# Fitting a nanobody to a charged surface of an Rrf2 family regulator

A surface rich in lysine and arginine poses a chemical problem: its charges are well solvated, and a binder must compensate for any water it displaces. The site studied here, on an Rrf2 family transcriptional regulator from Flavobacteriaceae, mixed such side chains with nonpolar patches and exposed backbone groups across helices and loops.

Target sequence: MFSKSCEYAIKVMAFIAFRQAKSKELIGLDPISEAIDSPKAFTAKILQQLTKAELLKSVRGRTGGFYLDQNREIVIADIVRAIDGSKILDGCLLGFGECQDENPCVLHHQIKKERSSLKNRLNSTDIYTIAKRVSRKKAYFKE

Starting nanobody (VHH): EVQLVESGGGVVQPGGSLRLSCVASRILSDDDWMAWYRQTPGNQRDWLATIFSNGRTRYADSVKGRFTVSRDNAKNTVYLQMNSLRPEDTALYYCRDLDTGYWGQGTLVTVSS

A model of the two together, with the target as the first chain:
């Protein structure tokens, strides 16, 4: 269960990835805001968070904009950690502190397998896979 | 069912070259995005390179300048040209169809004297 900010952050990253697959052109706030159907102020805050997390890079100026870090793989787990933190993937479900094998929470053994499976999926899902699949379903990226 | 078959792995001395091939069971087109990964025992697969539908490519810092990804859609094949090989390039190499998420079986590259 991702926060609304995280959902939009994934949409932002997927849109930029889709555009970066097509060209090296930098992408500004307005096209991003329009593509994900999100207010500019909210979109700008998400872009700032993603840049601070080094998942995006930015160039200032009139011809500036945003682009993905081209020299590393970016997976969904990276985005989730940047926006929602590590707790959603690694934290205790019931809030009894950190969930560790030495000090397990009451549900630790029951949910450990499911958390590991989700964590593995998110760690193996490249943002370009999401961008490609969304573009084929033609939501807001193309016709 | 989509199948990907890597080949071209082998033993090579440091500084040598190899070209890996990945043959797909379905017709590849300019719409297909393909990638190469490698894996050493006990580690996750590391992304190396991606080739997009328009021929644009991306490379990990560790291989940029030494590896080149290319495609030949007439042969349903994606290639990884590996030059200036180093012992740390020893790994099992996989191709991946980013559209479906499917992996090949891997081809082993060993760089040693």
């Amino acid at each position: 269960m991702f926060s609304k900010s995280c959902e939009y952050a994934i949409k932002v990253m997927a849109f930029i990835a889709f555009r970066q697959a097509k060209s090296k052109e930098l992408i500004g706030l307005d096209p991003i805001s329009e593509a994900i159907d999100s207010p500019k102020a909210f979109t700008a805050k998400i872009l700032q968070q993603l840049t601070k997390a080094e998942l995006l890079k930015s160039v200032r100026g009139r011809t500036g904009g945003f682009y993905l870090d081209q020299n590393r793989e970016i997976v969904i787990a990276d985005i989730v950690r940047a926006i929602d933190g590590s707790k959603i993937l690694d934290g205790c479900l019931l809030g009894f502190g950190e969930c560790q094998d030495e000090n397990p929470c009451v549900l630790h053994h029951q949910i450990k397998k499911e958390r590991s499976s989700l964590k593995n999926r998110l760690n193996s899902t490249d943002i370009y896979t999401i961008a490609k699949r969304v573009s084929r379903k033609k939501a807001y990226f193309k016709e | 069912e989509v199948q990907l078959v890597e080949s071209g792995g082998g033993v090579v001395q440091p500084g040598g070259s190899l070209r890996l091939s990945c043959v797909a069971s379905r017709i590849l087109s300019d719409d297909d995005w393909m990638a190469w990964y490698r894996q050493t025992p006990g580690n996750q697969r590391d992304w190396l390179a991606t080739i997009f539908s328009n021929g644009r490519t991306r490379y990990a810092d560790s291989v940029k300048g030494r590896f080149t990804v290319s495609r030949d859609n007439a042969k349903n094949t994606v290639y990884l040209q590996m030059n200036s090989l180093r012992p740390e390039d020893t790994a099992l190499y996989y191709c991946r169809d980013l559209d479906t998420g499917y992996w090949g079986q891997g081809t082993l590259v060993t760089v040693s004297s």

Residues are numbered sequentially along each chain, without an antibody numbering scheme. All structures and outcomes were computed, and none was measured experimentally.

At the start, binder W33 and F52 lay against target A21 and Y128. The binder's CDR2 loop ran along target Q20 to K24, its framework met target N71 to E73, and its CDR3 reached a helix bearing target K132, R133 and R136. Each mutant was made from, and compared with, the best design so far, called the baseline.

## 1. D99E

According to the structural model, D99E greatly decreased binding to the target. In CDR3, D99 had rested against target K132, made a backbone hydrogen bond to R133 and formed a salt bridge with R136. Glutamate kept the charge and added a methylene, yet the mutant could not be placed reliably. The extra reach may have been awkward in this sequence context. The baseline stayed.

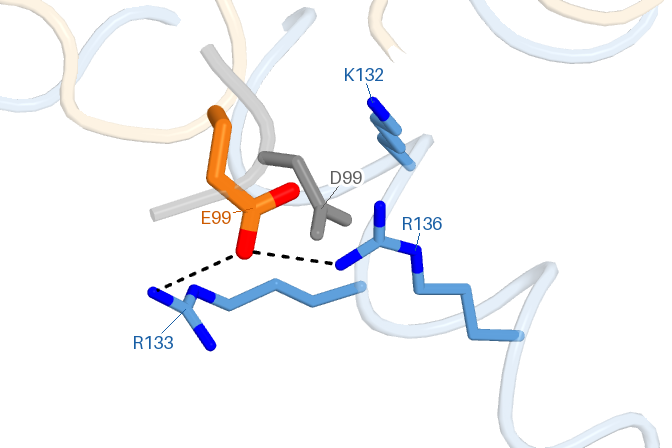
Binder D99E beside target K132, R133 and R136, with the old side chain gray, the new one orange and target residues blue. In every panel, a dashed line is a polar contact in that particular model; the text goes by what most predictions agree on, which may be fewer bonds.

## 2. W33A

Per the model, W33A probably lowered affinity by a wide margin. This CDR1 tryptophan had covered target A21, Y128 and K132, whereas the mutant had no dependable binding geometry. A methyl group presumably could not replace the broad nonpolar face of an indole, and W33 was retained.

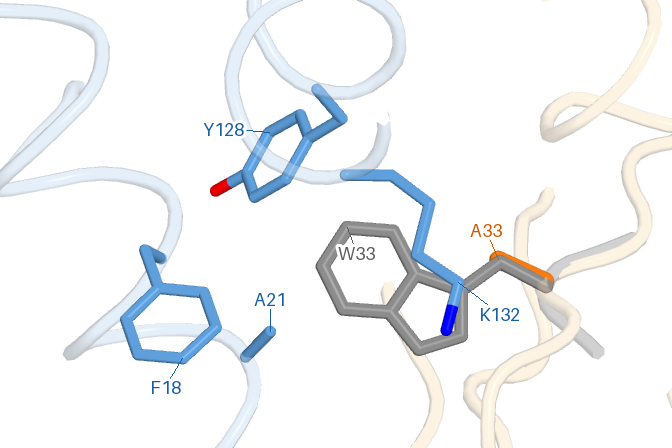
Binder W33A, overlaid on the baseline pose, with target F18, A21, Y128 and K132.

## 3. D31V and S53R

Predicted affinity after D31V and S53R was much reduced. D31 in CDR1 had hydrogen-bonded through its backbone to target K132, while S53 in CDR2 had no lasting contact. The mutant's placement was uncertain. Removing an acid and adding a base may have suited this positive surface poorly, but neither substitution was isolated, and both were dropped.

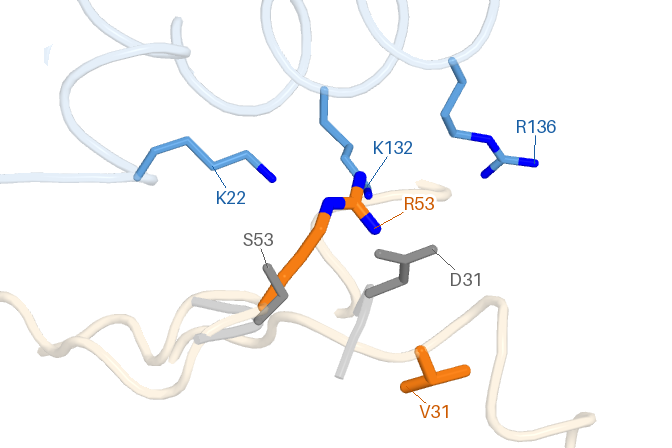
Binder D31V and S53R, overlaid on the baseline pose, with target K22, K132 and R136.

## 4. D31Y

When D31Y was introduced into the baseline, modelled binding declined sharply. No convincing complex emerged. Tyrosine could in principle make the same backbone bond to target K132, so the cost may have come from its bulk or from losing a negative charge near that lysine. D31 stayed.

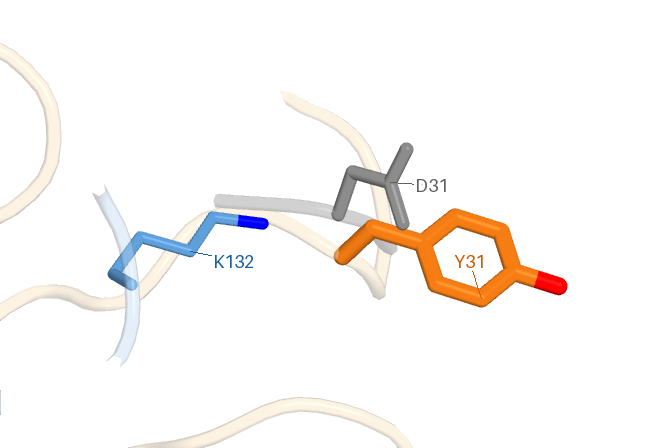
Binder D31Y, overlaid on the baseline pose, with target K132.

## 5. G101E

According to the structural model, G101E increased binding. The CDR3 glycine had only grazed target R133, whereas glutamate formed a salt bridge with target R121. Supplying a carboxylate among arginines, where there had been no side chain, plausibly explained the gain. This mutant became the baseline.

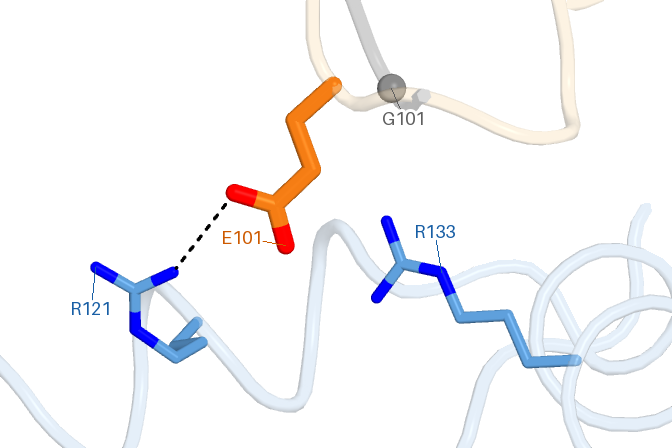
Binder G101E with target R121 and R133.

## 6. F52W

Per the model, F52W probably weakened affinity severely. The CDR2 phenylalanine had sat against target A21 and Y128, but with tryptophan the binder found no reliable position. The larger ring system may have fitted this patch badly despite being aromatic. F52 was kept.

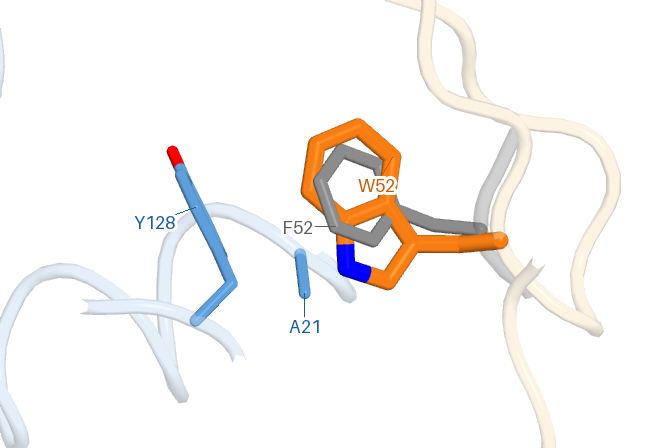
Binder F52W, overlaid on the baseline pose, with target A21 and Y128.

## 7. F52M and D99E

Computed affinity after F52M and D99E was far lower. Binder M52 still touched target A21 and Y128. Binder E99 lay against target R136 and kept that salt bridge, but gave up the contacts with K132 and R133. Elsewhere, binder L98 lost its backbone hydrogen bond to target T129, while a potentially repulsive approach of binder R56 to target K24 disappeared.

A loosened CDR3 or the missing flat ring could have contributed, though the pair left the cause unresolved. The baseline was unchanged.

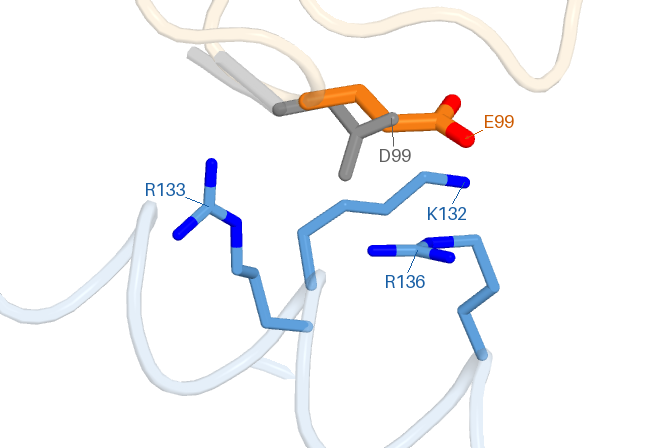
Binder D99E, from the double mutant, with target K132, R133 and R136.

## 8. E101W

When E101W entered the baseline, predicted binding fell steeply. Tryptophan could not reproduce the salt bridge to target R121, and the complex became poorly defined. Since glycine had allowed a defined complex without that bridge, bulk may have added to the cost of losing the charge. E101 remained.

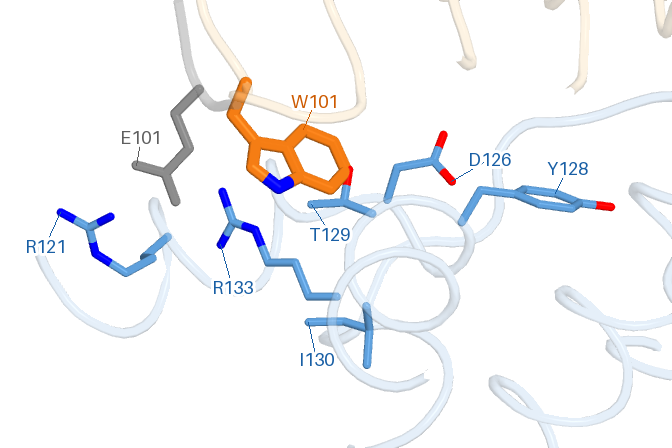
Binder E101W, overlaid on the baseline pose, with target residues including R121, T129 and R133.

## 9. D31V and R58L

According to the structural model, D31V with R58L greatly decreased binding. Binder D31 had bonded to target K132, while R58 in CDR2 had touched target Q70 and Y128 and hydrogen-bonded to the backbone of R72. No trustworthy arrangement remained. Leucine's side chain cannot donate that bond and valine lacks aspartate's charge, so either could have mattered. Neither was carried forward.

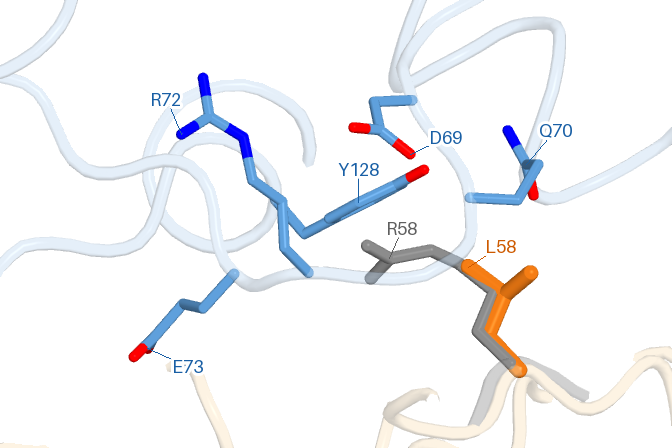
Binder R58L, overlaid on the baseline pose, with target residues including Q70, R72 and Y128.

## 10. F52I and T100D

Per the model, F52I with T100D probably lowered affinity substantially. Binder I52 still met target A21 and Y128, and D100 in CDR3 only brushed target R133, as threonine had. Binder R56, however, lost its packing against target K22. The branched isoleucine might have shifted CDR2, but these modest changes did not explain so large a loss. The pair was discarded.

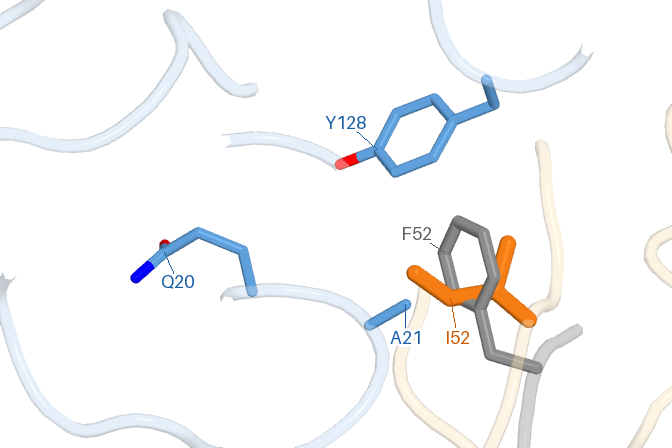
Binder F52I with target Q20, A21 and Y128.

## 11. D31E

Expected affinity after D31E was essentially unchanged. Glutamate preserved both the negative charge and the backbone hydrogen bond to target K132. Set beside the tyrosine and valine mutants, this suggested that charge mattered more here than exact length. With no clear gain, the baseline kept D31.

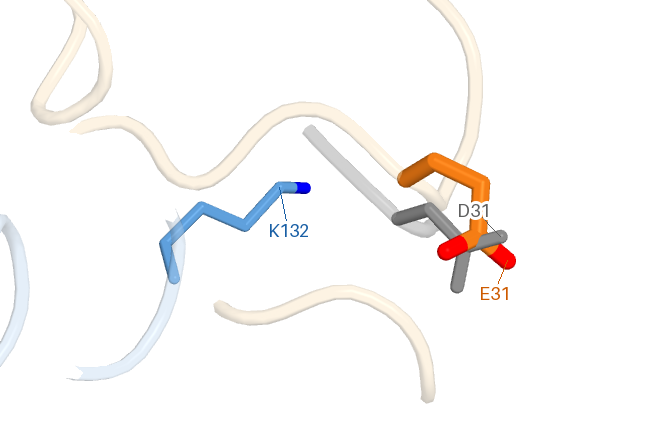
Binder D31E with target K132.

## 12. R96P and L98I

When R96P and L98I were introduced, modelled binding dropped heavily. In CDR3, R96 had made marginal contact with target S124, and L98 had formed a backbone hydrogen bond to target T129. The mutant could not be positioned with confidence. Proline and beta-branched isoleucine both restrict backbone geometry, so either might have reshaped the loop. The baseline stood.

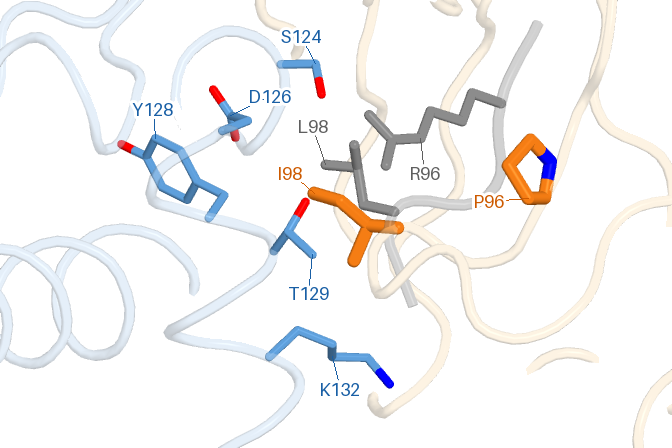
Binder R96P and L98I with target residues including S124, Y128 and T129.

## 13. D99R

According to the structural model, D99R strongly decreased binding. Aspartate had engaged target K132, R133 and R136, whereas the arginine mutant had no settled placement. Reversing the charge likely replaced a salt bridge with repulsion from this basic cluster. The substitution was rejected.

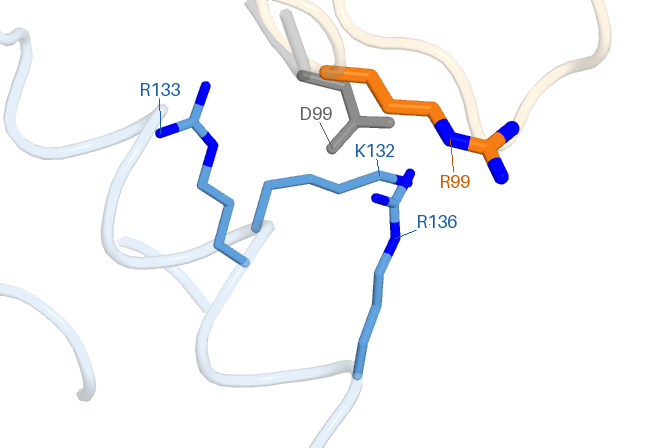
Binder D99R, overlaid on the baseline pose, with target K132, R133 and R136.

## 14. W33A

Per the model, W33A, now in the baseline carrying E101, probably cut affinity drastically. The tryptophan had contacted target F18 as well as A21, Y128 and K132, and its removal again left no credible complex. The added CDR3 salt bridge apparently could not compensate for this packing, and W33 stayed.

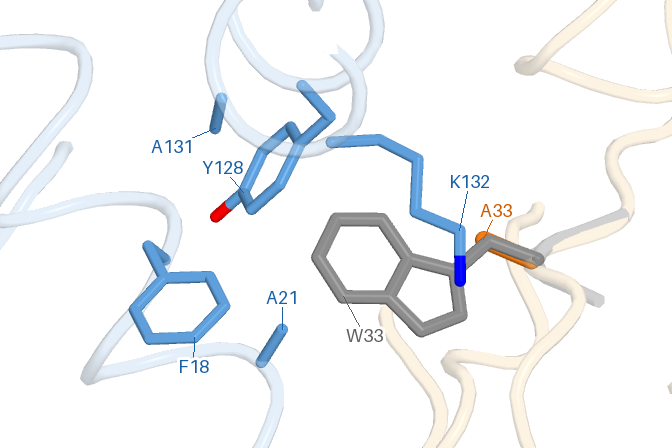
Binder W33A, overlaid on the baseline pose, with target F18, A21, Y128, A131 and K132.

## 15. S29F and D99E

Predicted affinity after S29F and D99E improved. Position 29 in CDR1 made no persistent target contact before or after. Binder E99 retained aspartate's interactions with target K132, R133 and R136 and added packing against R136. Binder D31 gained salt bridges to target K132 and R136. Meanwhile, binder R56 no longer crowded the like charge of target K24, and binder R58 lost contact with target Q70.

F29 may have rearranged CDR1 so that both acids could engage the basic helix. However, neither substitution had been tested alone in this baseline, so the credit belonged to the pair. This mutant became the baseline.

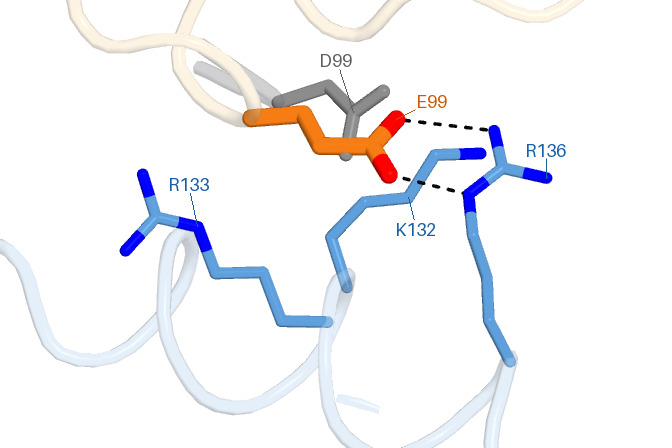
Binder D99E, from the double mutant, with target K132, R133 and R136.

## 16. F52I and Y59R

When F52I and Y59R were introduced into the baseline, computed binding declined greatly. In CDR2, F52 had rested on target A21 and Y128, and Y59 had made a backbone hydrogen bond to target N71. The mutant's position was too uncertain to assign contacts. Losing either ring, or adding positive charge, could have been responsible. Neither substitution was kept.

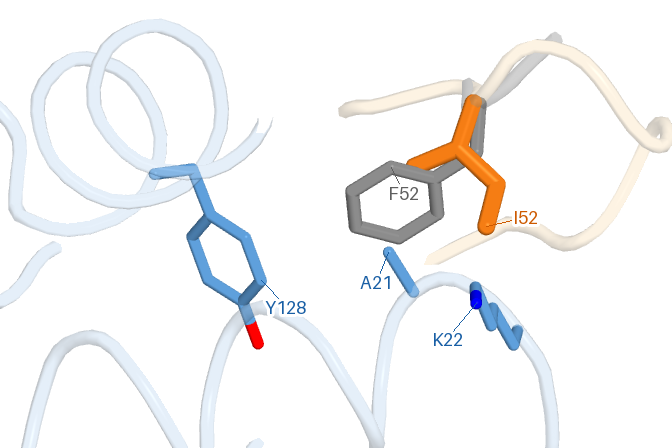
Binder F52I, overlaid on the baseline pose, with target A21, K22 and Y128.

## What the predictions favored

The best design carried S29F, D99E and G101E. Its interface was confidently modelled, and it was predicted to bind far better than the starting nanobody.

Final sequence: EVQLVESGGGVVQPGGSLRLSCVASRILFDDDWMAWYRQTPGNQRDWLATIFSNGRTRYADSVKGRFTVSRDNAKNTVYLQMNSLRPEDTALYYCRDLETEYWGQGTLVTVSS

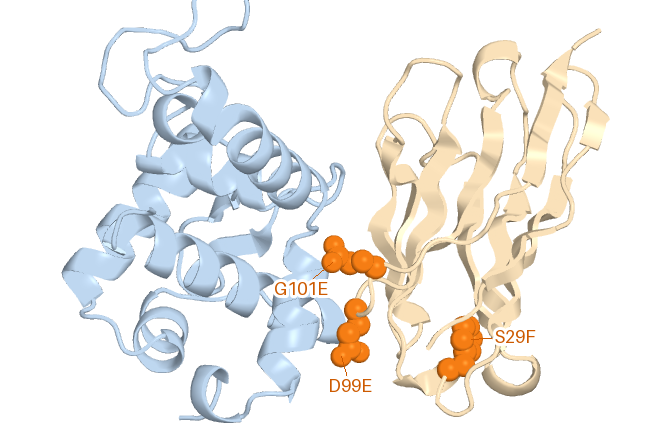
The final complex, with the target pale blue, the binder pale orange and the side chains of S29F, D99E and G101E as orange spheres.

The predictions favored acidic side chains at binder positions 31, 99 and 101, facing the target's lysine and arginines. Either acid served at 31, while glutamate at 99 came out ahead only alongside F29 and E101. Binder E101 first paired with target R121, but in the final complex it bridged to R133 and lay against T129, suggesting that a basic neighbourhood mattered more than one particular partner.

They also favored aromatic packing over target A21 and Y128, with tryptophan at binder position 33 and phenylalanine at 52. Every mutant replacing F52 fared much worse, although only tryptophan was tested alone. Around these rings, binder N54, R56, R58 and R96 hydrogen-bonded to the target backbone, and framework Y37 and W47 met the target loop around E73, though their individual contributions were not isolated.

The changes to avoid, by these predictions, were shrinking binder W33, replacing F52, and exchanging the interface acids for hydrophobic or positive residues. Weaker evidence, from double mutants, also argued against removing the hydrogen-bond donor at binder position 58 or constraining the CDR3 backbone.